The starting design is an 86-residue helical minibinder set against a 2Fe-2S ferredoxin-type domain-containing protein from the Nitrospinae/Tectomicrobia group.

Target sequence: MATVRIENLGIEYEGETGWNLLECDLLREVDHPHDCGGNCACSTCKVAVILGGENLSPQGEDERDTLDAYGWDPDAFRLACQCVIQGGGEIVIRLPDPE

Starting binder: SKRRKRLYKKFFRENGKRIHKEYREEILSKHSLEEMRRFLEERGMPLEKSLSEERLKSLFSMRVMLEHPGDFKRIMRREFRKWLNQ

Predicted complex (target, then binder):
């Protein structure tokens, strides 16, 4: 389990190792955009990882390509659907501001 | 080629969301809500009874796609070839 905090929404929960951040958010009824349903085909599940990135699976080439295709810096953002919780530490993220 | 890669990025940006949404609806149309819940519970997802129907569908379709990543890729390649021939 990792402590997941969504800074800009004021939400905190315990997320299970082996599940991705988008899955964990959806289980807690967090309003997390996911136009492609976690299939790495859009950038709407994009998050900024503020703290605890070492507790998440590494960023893959498919994720980097998707972020780049939608005009986002893959060194500054992650796709929540590709962030599998792998460590038991704290993870702090920001979801995109409402558009 | 580099040109083909640039074209795929444009295609992907313009069409990826729509194609995914269509594929998601196809997956969902083949299953009952009870089947979706059982599928996720068998995989150890800690589902609460109060989970909304929309969230159940999103979790189900996402997990199905994650377990079969080649299927969406084949759809995208097919659609890209069609897009190139317009």

All structures and binding effects described here are computed, not measured.

The binder's helix 3 lays L59 and M62 against the target helix carrying L22, E23, L26 and L27, while binder R55 hydrogen-bonds to the target backbone and R63 pairs with target E23. The preceding binder loop gathers M45, P46 and L51 around target L27. Helix 1 brings F12, K17 and H20 to the target's cysteine-rich loop, D35 to C42, with F12 also reaching target Y70. From helix 4, F72 rests on target N39 and A41, and K73 pairs with target D62.

Each variant is built from, and compared with, the best design so far, called the reference.

## Variant 1: L51→I and R63→A

L51→I and R63→A are evaluated together for their effect on binding, and the prediction is unfavorable. Isoleucine loses the loop's contact at position 51 with target L27. In helix 3, alanine is too short to reach target W19 and has no charge to pair with target E23. Either loss could be responsible, and the starting design remains the reference.

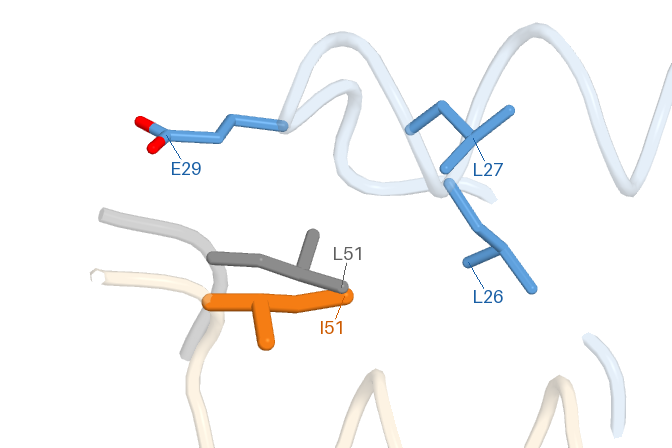
L51→I near target L26, L27 and E29, with the old side chain in gray, the new one in orange and target residues in blue. Throughout, dashed lines are the polar contacts of just the one model drawn; the text counts only contacts that most of the models share.

## Variant 2: K9→L and L51→V

With K9→L and L51→V, predicted binding deteriorates versus the reference. In helix 1, leucine settles against target A69, which lysine only grazed. The shorter valine, however, lets go of target L27, and hydrogen bonds from binder S52 to target E29 and binder H20 to target G37 disappear. The new contact apparently cannot offset these losses, and neither mutation is kept.

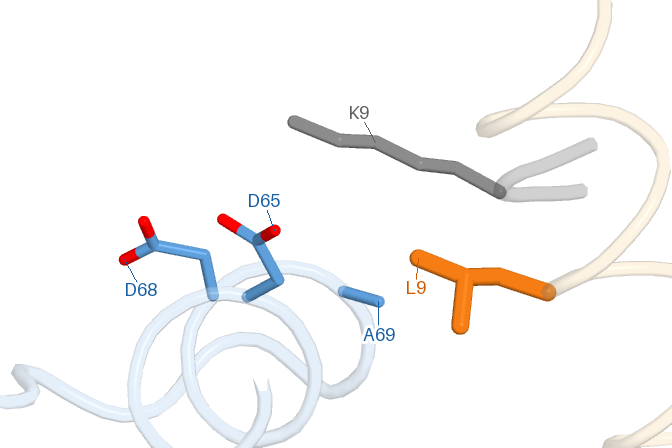
K9→L beside target D65, D68 and A69.

## Variant 3: L51→K and K73→S

Trying L51→K with K73→S lowers binding, per the model. Lysine at 51 gives up the hydrophobic contact with target L27, and serine in helix 4 cannot maintain the salt bridge to target D62. Both are discarded. Every replacement of L51 so far loses the same contact, suggesting that leucine's shape fits here, although each comes with a second mutation.

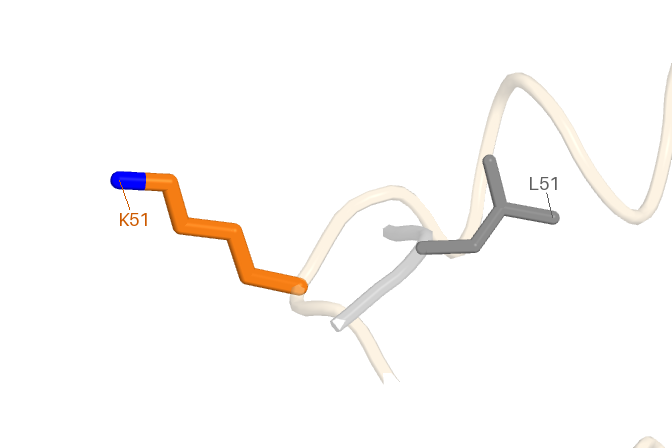
L51→K, with the old binder overlaid on the new pose and no target residue near enough to draw.

## Variant 4: M45→L and R63→Q

For M45→L with R63→Q, the predicted effect on binding is neutral. Leucine covers target W19 and L27 as methionine did. Glutamine stays against target W19 but gives up the salt bridge to target E23, so that charge pair may be dispensable while the surrounding packing survives. The reference does not change.

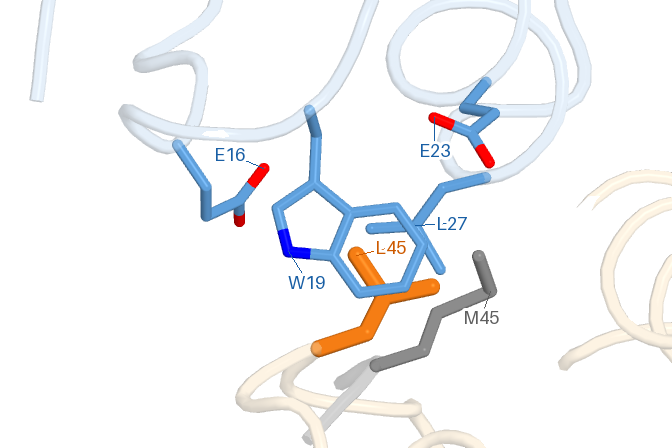
M45→L among target E16, W19, E23 and L27.

## Variant 5: M45→V and R63→Y

With M45→V and R63→Y, predicted binding deteriorates sharply, and the pair is dropped. The binder cannot be placed reliably on the target, so there are no contacts to interpret. A short, branched valine and a bulky tyrosine depart further from the original shapes than leucine and glutamine do, but that explanation is conjecture.

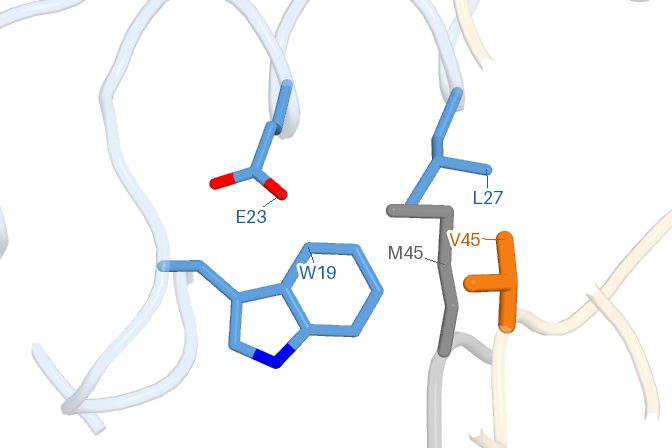
M45→V with target W19, E23 and L27.

## Variant 6: M45→Q and L51→M

When M45→Q and L51→M are tried, modelled binding drops. The polar glutamine keeps target W19 but loses target L27, which methionine at 51 only brushes. Binder H20 also loses its hydrogen bonds to the target backbone. Leaving target L27 less well covered is a plausible cost, and the reference stands.

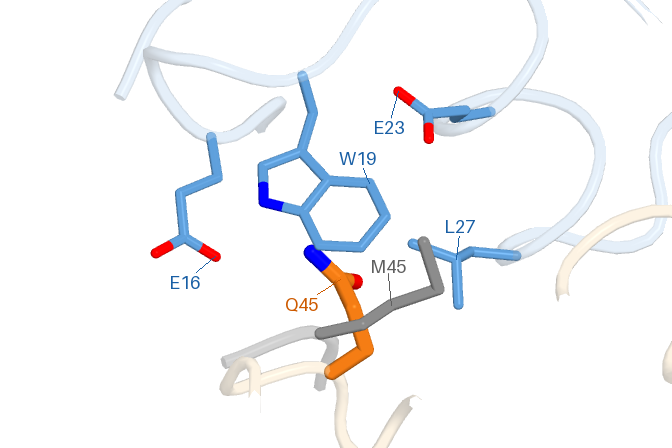
M45→Q among target E16, W19, E23 and L27.

## Variant 7: K17→I and R55→H

K17→I and R55→H are evaluated together, and the computed call is favorable. In helix 1, isoleucine lies against target C42, a suitable partner for a nonpolar side chain, whereas lysine lay against target D35. Histidine at 55 retains arginine's hydrogen bond to the backbone of target L26, and trades those to the backbone of target E29 and V30 for a bond to the E29 side chain. Binder R13 also gains contact with target A69, and binder H20 bonds to target N39. The credit cannot be divided, and both mutations enter the reference.

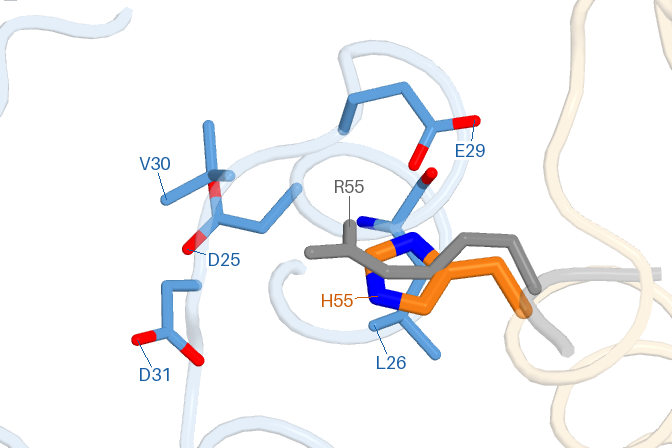
R55→H beside target L26, E29 and V30.

## Variant 8: R43→L and H55→S

With R43→L and H55→S, predicted binding holds steady. Position 43 in helix 2 only skims target W19 with either side chain. Serine at 55 loses contact with target L26 but still hydrogen-bonds to target E29, hinting that a polar group matters more here than bulk. The reference keeps R43 and H55.

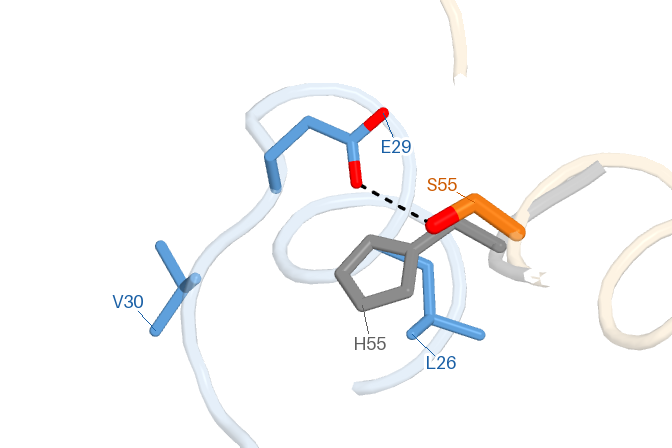
H55→S beside target L26, E29 and V30.

## Variant 9: L59→W and F72→N

Trying L59→W with F72→N lowers modelled binding steeply. Tryptophan keeps leucine's partners, target E23, L26 and L27, and adds target W19. Asparagine at 72 all but abandons target N39 and A41, and binder H20 loses its bond to N39. The missing phenyl ring may be costly, or the large indole may disturb the fit. Neither mutation is kept.

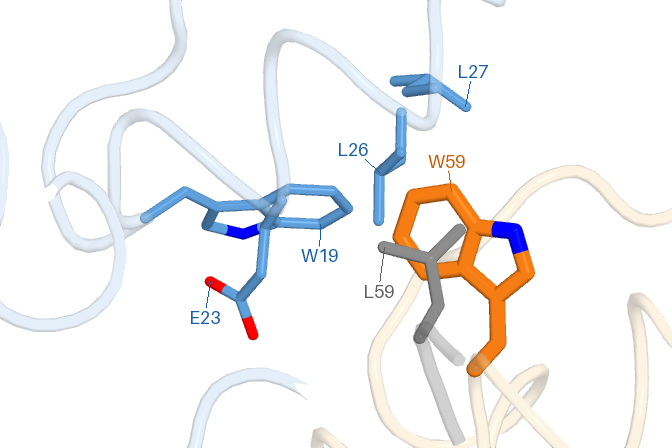
L59→W against target W19, E23, L26 and L27.

## Variant 10: F12→L and S58→D

For F12→L with S58→D, the binding prediction is favorable. Leucine gives up target C40 and A69 but stays against target A41, T66 and Y70, and its backbone now hydrogen-bonds to Y70. The smaller side chain may let helix 1 seat better. In helix 3, aspartate preserves serine's hydrogen bond to target H34, and its carboxylate could be the stronger acceptor. Both mutations join the reference.

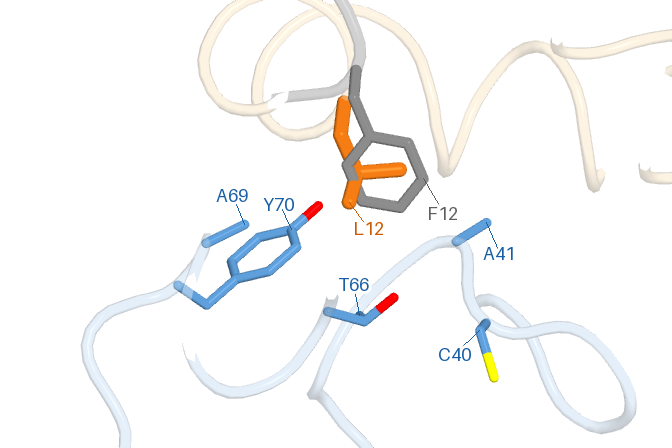
F12→L among target C40, A41, T66, A69 and Y70.

## Variant 11: H31→Y and E42→K

With H31→Y and E42→K, predicted binding improves over the reference. Neither binder position, 31 in a loop or 42 in helix 2, makes lasting contact with the target before or after, so the contacts do not explain the gain. An effect on the binder's fold or overall charge is possible. Both are carried forward.

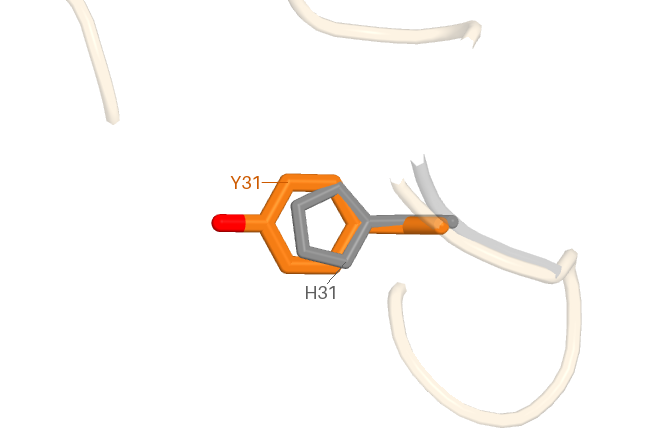
H31→Y, with no target residue near enough to draw.

## Variant 12: K9→H and R63→G

When K9→H and R63→G are tried, computed binding drops. In the current reference, binder K9 forms a salt bridge with target D68, which histidine exchanges for a hydrogen bond to target D65. Glycine at 63 loses target W19 and E23, as alanine did, and may also loosen helix 3. The pair is set aside.

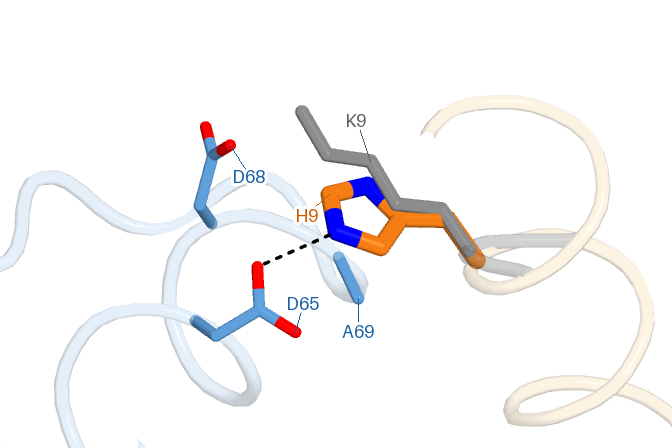
K9→H beside target D65, D68 and A69.

## Variant 13: L12→V and R13→D

L12→V and R13→D are evaluated together, and the prediction is strongly unfavorable. Valine loses target T66 and scarcely reaches target A41 and Y70. Aspartate bonds to target Y70 but lacks arginine's hydrogen bond to the backbone of target A69, and it brings negative charge toward an already acidic helix. Either could unsettle helix 1, and neither is kept.

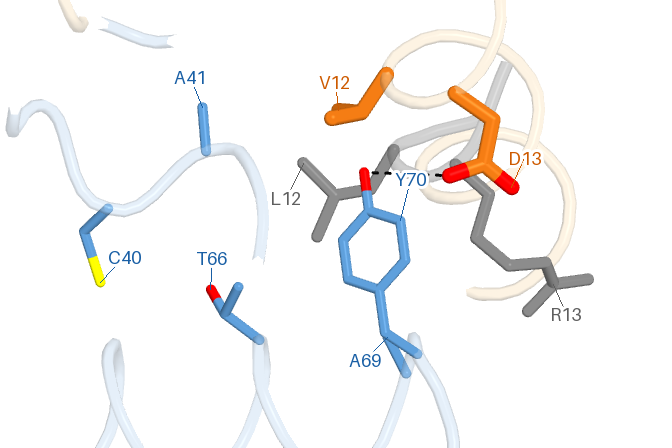
L12→V and R13→D near target A41, T66, A69 and Y70.

## Variant 14: R13→F and G16→L

With R13→F and G16→L, predicted binding deteriorates greatly. Phenylalanine touches target Y70, but its ring cannot hydrogen-bond to the backbone of target A69. Leucine at 16 reaches target C36, A41 and C42, where glycine made almost no contact. Meanwhile binder L12 loses target A41 and T66, and binder K9 loses its salt bridge, so the added bulk may be displacing helix 1. The reference is unchanged.

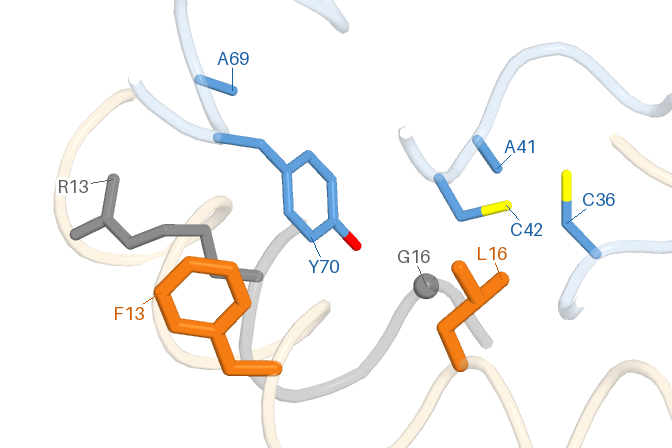
G16→L and R13→F near target C36, A41, C42, A69 and Y70.

## Variant 15: M45→H and M65→S

Trying M45→H with M65→S brings a large drop in modelled binding. Methionine at 45 spans target W19, E23 and L27 in the reference, whereas histidine only grazes W19, and binder P46 also leaves L27. In helix 3, serine replaces packing against target N39 with a hydrogen bond. Lost nonpolar contact at either site is a likely cause, and both mutations are dropped.

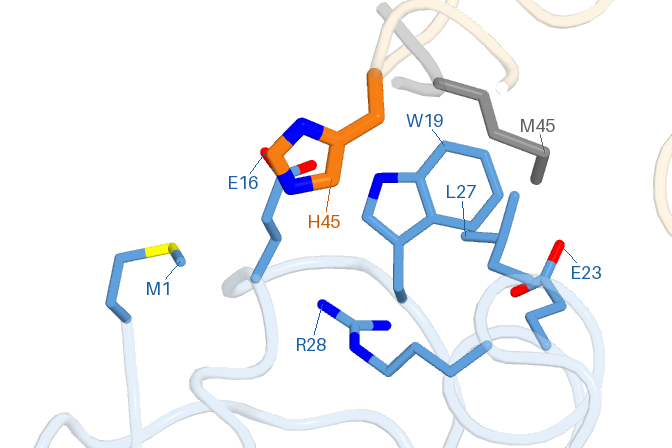
M45→H near target W19, E23 and L27.

## Variant 16: L12→K and M45→R

For L12→K with M45→R, the computed call is strongly unfavorable. Lysine hydrogen-bonds to target T66 and the backbone of target C40 but loses leucine's packing. Arginine leaves target W19, E23 and L27 for target E16, close to the positive charge of target R28. Charged groups are costly to bury, and these seem poor substitutes for hydrophobic contact. Neither is retained.

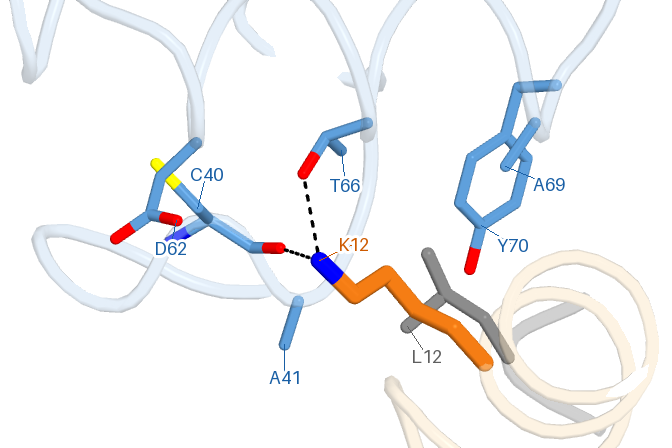
L12→K among target C40, A41, T66 and Y70.

## Variant 17: L12→I and R13→I

With L12→I and R13→I, predicted binding falls far below the reference. Isoleucine at 12 keeps target A41 and Y70 but loses target T66 and the backbone hydrogen bond to Y70. At 13, packing survives without the bond to the backbone of target A69. Those bonds may matter, and adjacent β-branched residues may also weaken the helix. The pair is discarded.

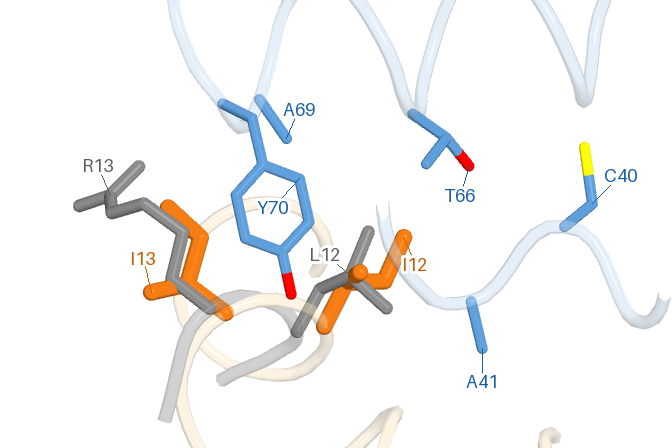
L12→I and R13→I near target A41, T66, A69 and Y70.

## Variant 18: L59→R and M62→H

When L59→R and M62→H are tried, binding drops sharply, per the model, and neither is kept. No trustworthy arrangement of the complex emerges, so the new contacts are unknown. In the reference, these helix 3 residues together cover target L22, E23, L26, L27, G37 and G38, a largely nonpolar surface that probably accommodates charged or polar replacements poorly.

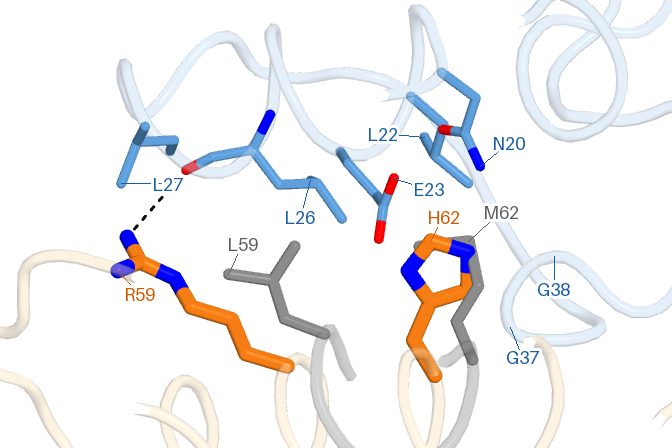
L59→R and M62→H with target L22, E23, L26, L27, G37 and G38.

## The resulting design and what the target favors

The best design overall is variant 11, which carries F12→L, K17→I, H31→Y, E42→K, R55→H and S58→D. It is predicted to bind far better than the start, and its interface is modelled with confidence.

Final binder: SKRRKRLYKKFLRENGIRIHKEYREEILSKYSLEEMRRFLEKRGMPLEKSLSEEHLKDLFSMRVMLEHPGDFKRIMRREFRKWLNQ

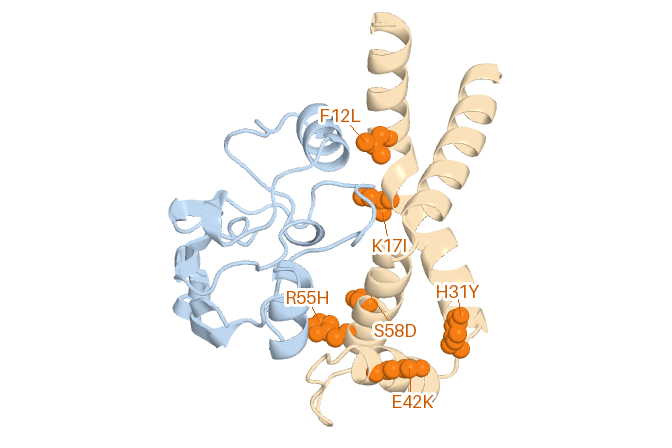
The final complex, with the target in pale blue, the binder in pale orange and side chains that differ from the start as orange spheres.

Because mutations come in pairs, preferences at single positions remain inferences. The predictions favor hydrophobic cover for the target patch around W19, L22, L26 and L27: methionine or leucine at binder position 45, leucine at 51 and 59, and methionine at 62. Along the target's cysteine-rich loop and the helix bearing Y70, they favor binder L12 and I17, with G16, H20, M65 and F72 left in place.

Among polar contacts, the predictions favor binder R13 reaching the backbone of target A69, histidine or serine at 55 bonding to target E29, and aspartate at 58 facing target H34. The best design also keeps binder K9 and K73 opposite target D68 and D62. Position 63 appears to suit a long, flexible side chain against target W19, either arginine or glutamine.

The predictions disfavor β-branched or charged replacements at binder positions 12 and 51, polar ones at 45, 59, 62, 65 and 72, alanine or glycine at 63, and the loss of arginine at 13. They also disfavor the variants with extra bulk at 16 or 59, where new contacts arrive as established ones are lost.